The target is U6 snRNA-associated Sm-like protein LSm5: MASQILPLELVDKCVGSKIWVVMKGEKEFSGTLVGFDDYVNMVLEDVTEYDGSGEQVKLKKILLNGNNICMLIPGGFGEEGS

The starting antibody Fv, with its heavy chain (HC) and light chain (LC) each numbered sequentially, is: VH: EVQLQQSGTVLARPGASVKMSCEASGYSSTDLNMHWVKQRPGQGLEWIGAIITHLDFTSYIQKFKGKAKLTAVTSTTSVYMELSSLTNEDSAVYYCTLLVAPGLRIYWGQGTLVTVSA VL: EIVLTQSPVTLSVTPGDSVSLSCRASRDVSFVVHWFQQTSHESPRLLIKYASRSMSGIPSRFSGSGSGTDFTLSINSVETEDFGMYFCQQAFQLPYTFGGGTKLEIK

Co-folded model of the target and the binder:
């Protein structure tokens, strides 16, 4: 399968940590990775959903279909100017 | 404002090693997603590799495996790149870049010039 | 490793001209292509992320388009500060890779 966005070893290291997910379309998500399968279908919790307008929606838990994932950012969660 | 400060110019001889640094300021976390890029004079950009510090993870493009080594100091905003067995082909400017979530913002350091000559 | 091929290698224009720069990927990278500008021996800066999303503070004359394997950076009415190097990057799959660059120069 061509779902080689990140090595599964790296995705596994993200379990329990925040991850930023970019989906096909305009939606992006941040949340704590609870688990995933071999197709990189993922469960996130404590989720913030971002739409294309910059609006934010808080969600407790979501399931993301790995086929719809375009980019995974496994870190870099900091605030400017703190 | 997030800023990346890189260490100064290096003059080195063939066969030596060099270790350069990149420090993030204006960034509130030690969770760094730091990428390194090489640019030879008058040439394009080459992606070297990445270090994700809170995951203890490094990745390199094949050309730089065994040539470059990325490390970080725990609980700091500093990362390091060591280049070994230097040759004239290693003479270049080396940039660190920081990928910042959420959203995506990419910050670049000012570059470190490495000159390798006999 | 995904190869990005940029064309043309050099583009000579007069200020006020409109231009398009091409980036082609050796395989499908969805829309995960970024465009960087490098002028006057300074560090590169991110212009366009995700093929088409302009970064804050980037002049509106810059726009990006494409998905899959074929991507374009357009500059509508080139200004003198625009001359320099332009690089595309795929960030779809590790290892990330850059295109060879397009030099935008004054005619």

All structures and binding effects here are computed predictions, and none has been measured.

Problem: How does HC F57K/P102D with LC L94V stack up against the starting design, our first incumbent, on predicted binding?

Solution: Far behind it. In the incumbent, HC F57 rests against target L10 and K13, HC P102 against target W20 and Y50, and LC L94 against target L6. The mutant cannot be placed reliably. Adding charge to largely nonpolar contacts is a plausible cause, but no replacement can be singled out.

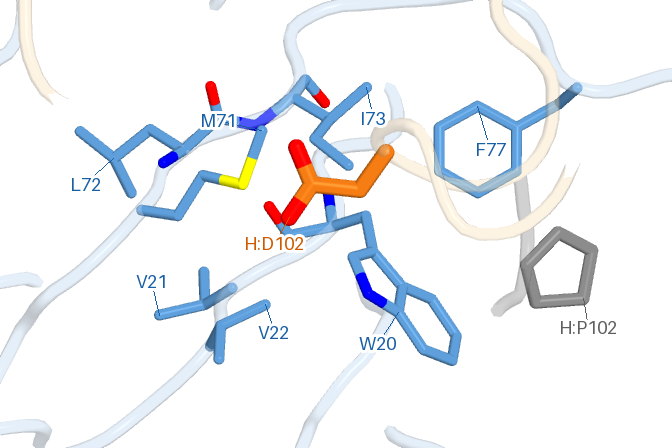
HC P102D, laid onto the earlier pose near target W20, V22, I73 and F77, with the old side chain gray, the new one orange and target residues blue. Dashes in these pictures mark polar contacts in a single prediction; the description keeps to bonds found in a majority of the models.

Problem: Would HC I52Y be predicted to mature affinity?

Solution: No, it is predicted to erode affinity. Isoleucine touches target L10 and P74, whereas tyrosine keeps only P74, and LC Q93 loses its hold on target Q4. The ring probably fits this spot less well than a compact, branched side chain.

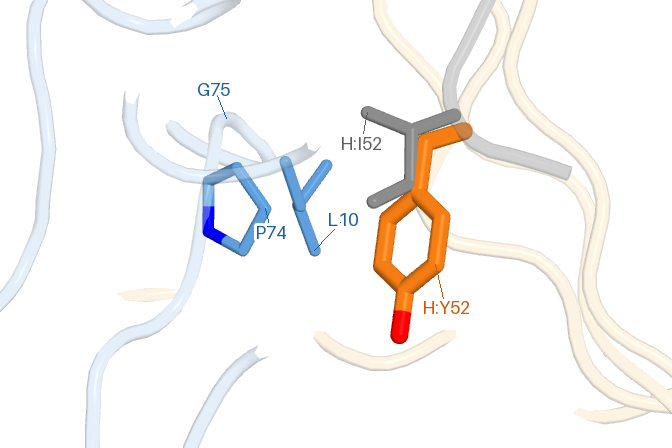
HC I52Y beside target L10, P74 and G75.

Problem: Might HC H54K/L99Q be expected to bind more poorly?

Solution: Yes, much poorer binding is expected. Both positions only graze the target before and after, so their own contacts explain little. The effect may be indirect, since HC I52 loses target L10 and HC Y27 loses its hydrogen bond to the target G78 backbone.

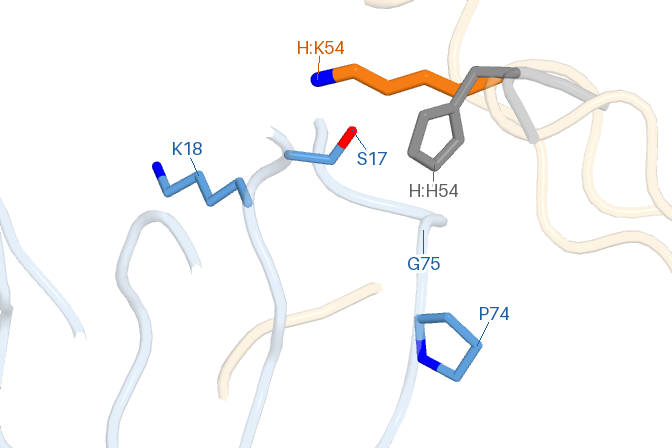
HC H54K beside target S17, P74 and G75.

Problem: Would HC F57Y with LC V32G be predicted to bind better or worse than the incumbent?

Solution: Better, and it becomes the incumbent. HC Y57 keeps the ring against target L10 and K13. LC G32 largely withdraws from target C70 and M71, while LC H34 reaches M71 and LC Y50 gains hydrogen bonds to target W20 and E28. Removing the valine may let the light chain settle differently, though either replacement could supply the gain.

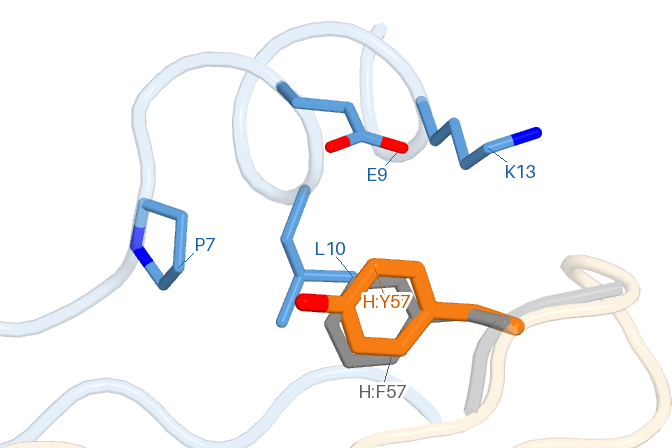
HC F57Y beside target P7, E9, L10 and K13.

Problem: True or false: LC Q93N would cost some predicted binding.

Solution: True, and the predicted loss is large. Asparagine keeps the hydrogen bond to the target Q4 backbone but leans against I5 instead of Q4. LC Y50 also loses its new hydrogen bonds, which suggests that the shorter side chain shifts how the light chain sits.

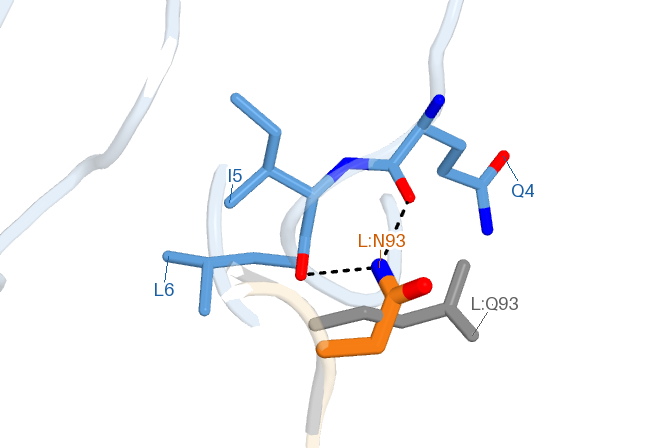
LC Q93N beside target Q4, I5 and L6.

Problem: Which direction does predicted binding move with HC S28R and LC S30M?

Solution: Sharply downward. HC S28 hydrogen-bonds to the backbone of target E79, and LC S30 lies against target C70. No dependable bound structure emerges for the mutant. Either larger side chain may crowd its site, even though arginine near a glutamate looks attractive.

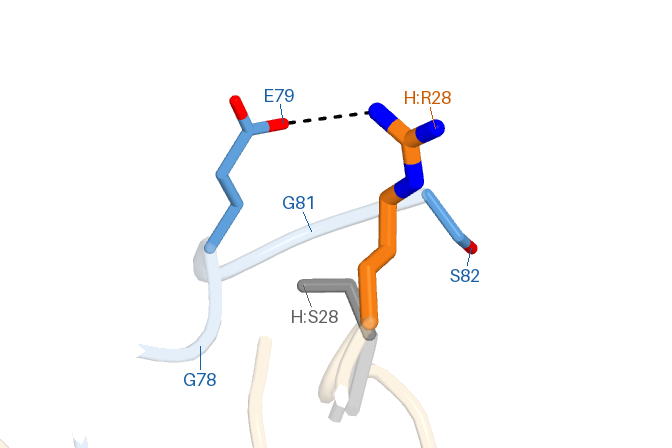
HC S28R beside target G78, E79 and G81.

Problem: How does HC G26K/Y57G with LC F92N compare with the incumbent on predicted binding?

Solution: It comes out ahead and takes over. HC K26 keeps the backbone hydrogen bond to target G81. HC G57 gives up most contact with target L10 and K13, although the HC D56 backbone now bonds to K13. LC N92 trades nonpolar contact with target I5 and C70 for a hydrogen bond to the C70 backbone. That bond may help, but the credit cannot be divided.

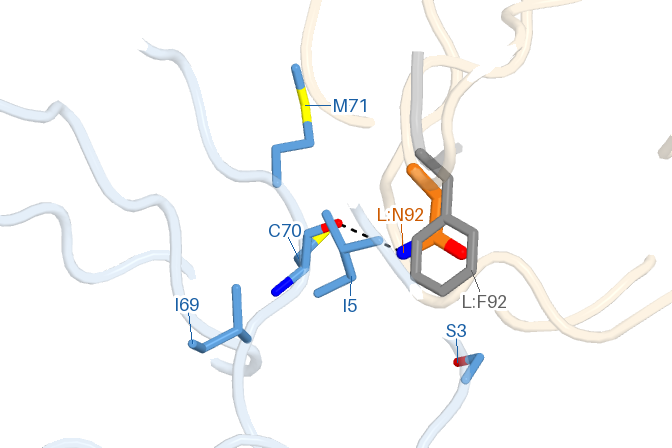
LC F92N beside target I5, C70 and M71.

Problem: Would HC G57F/P102R with LC N92F count as affinity-maturing in the predictions?

Solution: No, predicted affinity falls. HC F57 regains target L10 and K13, and HC R102 touches target Y50 as well as W20. However, LC F92 forfeits the bond to target C70, and HC D31 loses its grip on target G75 and G76. These losses may outweigh the added contact.

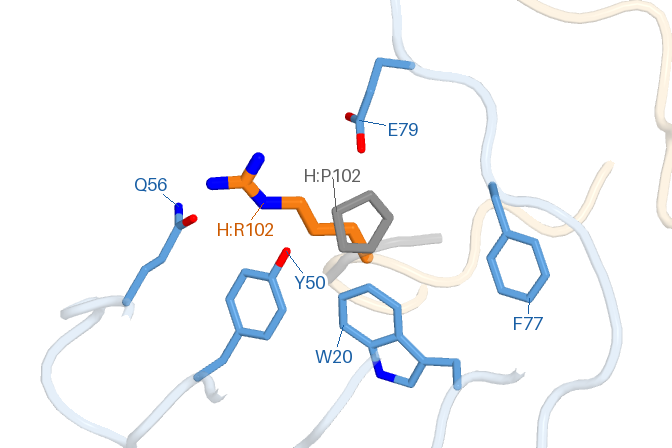
HC P102R beside target W20, Y50, F77 and E79.

Problem: Might HC P102R alone be expected to weaken binding?

Solution: Yes, far weaker binding is expected. The proline sits against target W20, and with arginine the complex has no trustworthy arrangement. The bulky guanidinium group may be hard to accommodate here, although the previous mutant finds room for it, so its surroundings seem to matter.

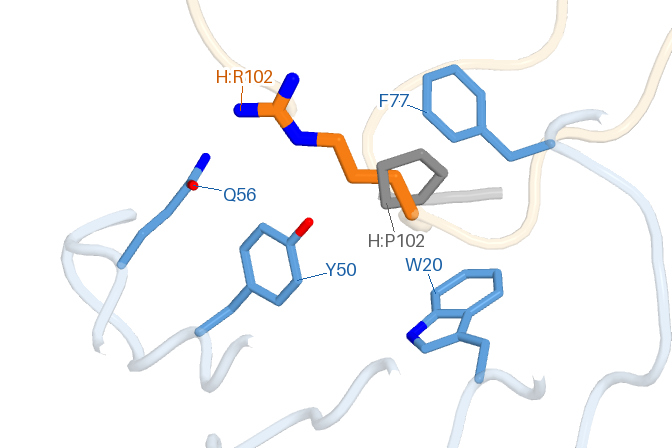
HC P102R beside target W20, Y50, Q56 and F77.

Problem: Is HC Y27W with LC Y50F predicted to bind better or worse than the incumbent?

Solution: About the same, so the incumbent stays. HC W27 spreads along target G76 to E80 but loses the hydrogen bond to the G78 backbone. LC F50 keeps target V22 and M71 and touches W20, but has no hydroxyl for E28. Broader packing may offset the lost bonds.

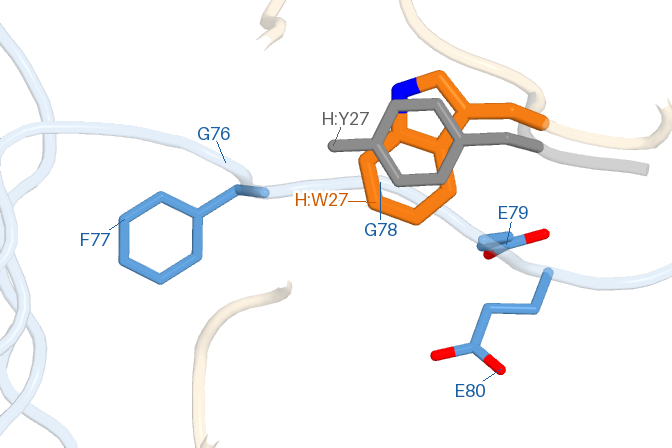
HC Y27W beside target G76 through E80.

Problem: True or false: HC G57Y would sacrifice some predicted binding.

Solution: False; it gains predicted binding and becomes the incumbent. The ring restores contact with target L10 and K13, apparently worth more than the lost bond between the HC D56 backbone and K13. This suggests that the earlier gain with glycine here comes from HC G26K, LC F92N or both.

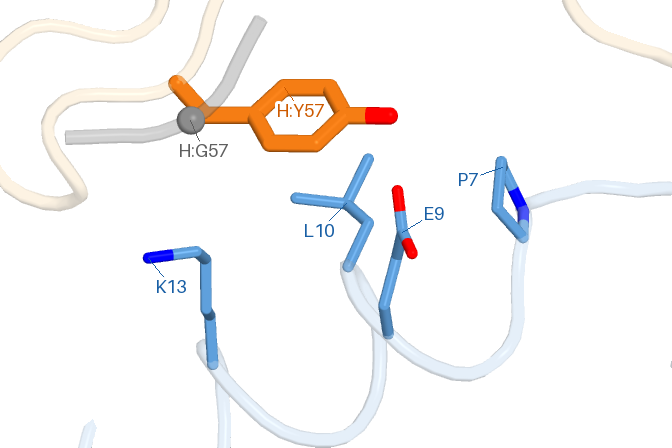
HC G57Y beside target P7, E9, L10 and K13.

Problem: Which way does predicted binding go with HC D31S/A101F?

Solution: Steeply downward. HC F101 adds target I73 and G76 to the alanine's packing partners, W20 and F77. HC S31 keeps only a backbone hydrogen bond with target G76, losing the aspartate's bond to F77 and its fit against G75 and G76. Lost anchoring, crowding by the ring or both could be responsible.

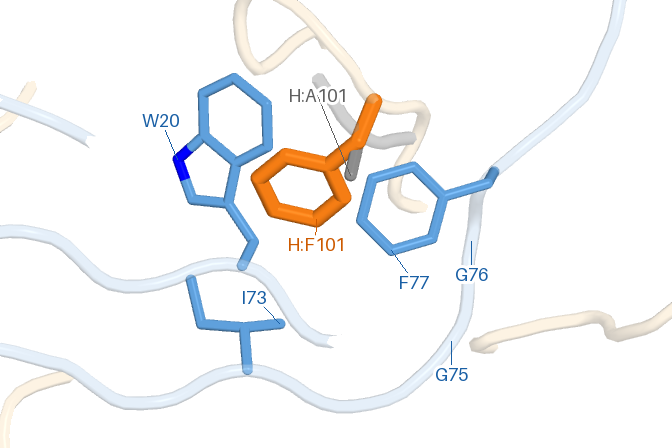
HC A101F beside target W20, I73, G76 and F77.

Problem: How does HC K26I/A101L stack up against the incumbent on predicted binding?

Solution: Roughly level, and it is not kept. HC I26 retains the backbone bond to target G81 and adds packing there. HC L101 reaches target I73 and gains a backbone bond to G78, while HC Y27 loses its own bond to G78. Position 101 appears to tolerate some extra bulk, at least in this pairing.

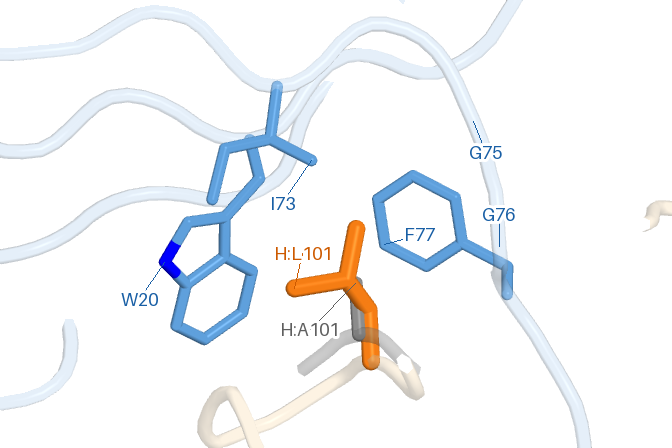
HC A101L beside target W20, I73, G76 and F77.

Problem: Would HC P102K be considered affinity-maturing by prediction?

Solution: No, predicted affinity stays flat, and the incumbent remains. Lysine keeps target W20 but gives up the proline's contacts with Y50 and F77. So neither the loss of proline nor positive charge alone explains the arginine result; lysine's slimmer tip may simply fit more easily.

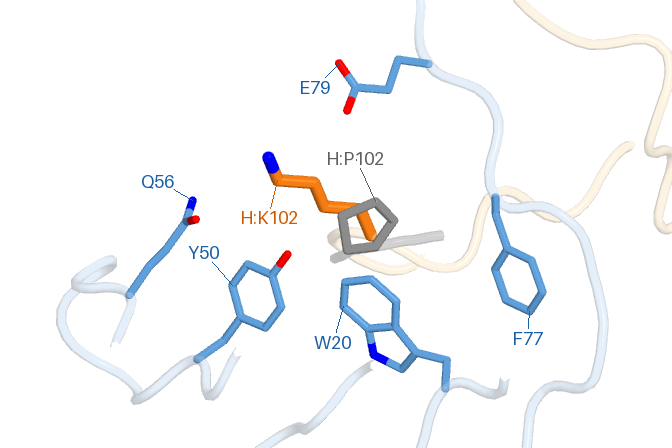
HC P102K beside target W20, Y50, F77 and E79.

Problem: Might HC L55D/L99Y/L104I be expected to bind more poorly?

Solution: Yes, it is expected to bind far more poorly. In the incumbent, HC L55 meets target C14, HC L104 meets target I73, and HC L99 only brushes target G76. The mutant yields no credible placement. A carboxylate against C14 is one suspect, but either reshaped HC loop 3 position could also matter.

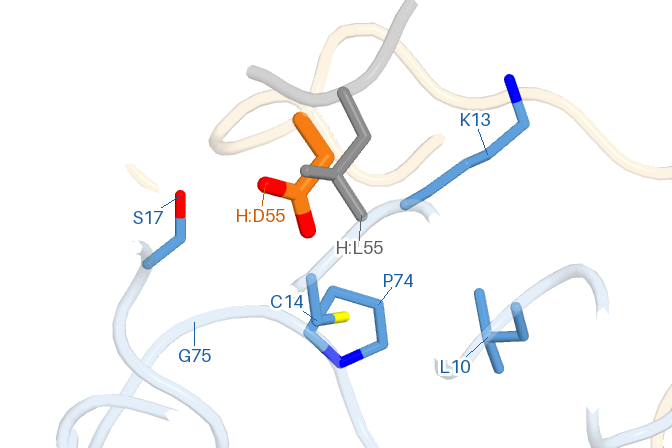
HC L55D beside target L10, K13, C14 and P74.

The best design overall carries HC G26K/F57Y and LC V32G/F92N. It has a confidently modelled interface and is predicted to bind far better than the start: VH: EVQLQQSGTVLARPGASVKMSCEASKYSSTDLNMHWVKQRPGQGLEWIGAIITHLDYTSYIQKFKGKAKLTAVTSTTSVYMELSSLTNEDSAVYYCTLLVAPGLRIYWGQGTLVTVSA VL: EIVLTQSPVTLSVTPGDSVSLSCRASRDVSFGVHWFQQTSHESPRLLIKYASRSMSGIPSRFSGSGSGTDFTLSINSVETEDFGMYFCQQANQLPYTFGGGTKLEIK

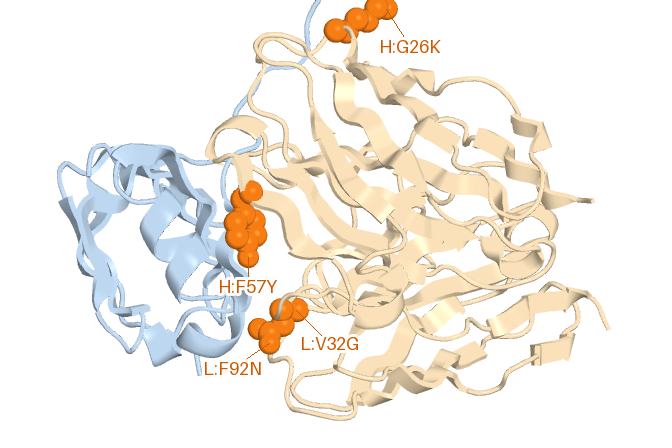
The final complex, with the target pale blue, the binder pale orange and side chains that differ from the start as orange spheres.

What does this target want from a binder? Against its L10, K13 and C14 helix, the predictions favor largely nonpolar surfaces: tyrosine at HC 57 and isoleucine at HC 52, with leucine retained at HC 55. Its G75 to G81 loop offers backbone hydrogen bonds to HC 26, Y27, S28, D31 and A101, while target E80 pairs with HC R105 and Y107. Target W20 and F77 suit the compact HC A101 and P102, though leucine and lysine, respectively, appear tolerated.

On the light chain, the favored design has glycine at 32, asparagine at 92 bonding to the target C70 backbone, and glutamine at 93 against target Q4 and I5. LC Y50 covers target V22 and M71 and joins LC R53 in engaging target E28.

The predictions most clearly disfavor HC I52Y, HC P102R and LC Q93N, each tested alone. Evidence from combined replacements also cautions against adding charge at HC 54, 55 or 57, enlarging HC S28 or LC S30, and giving up HC D31.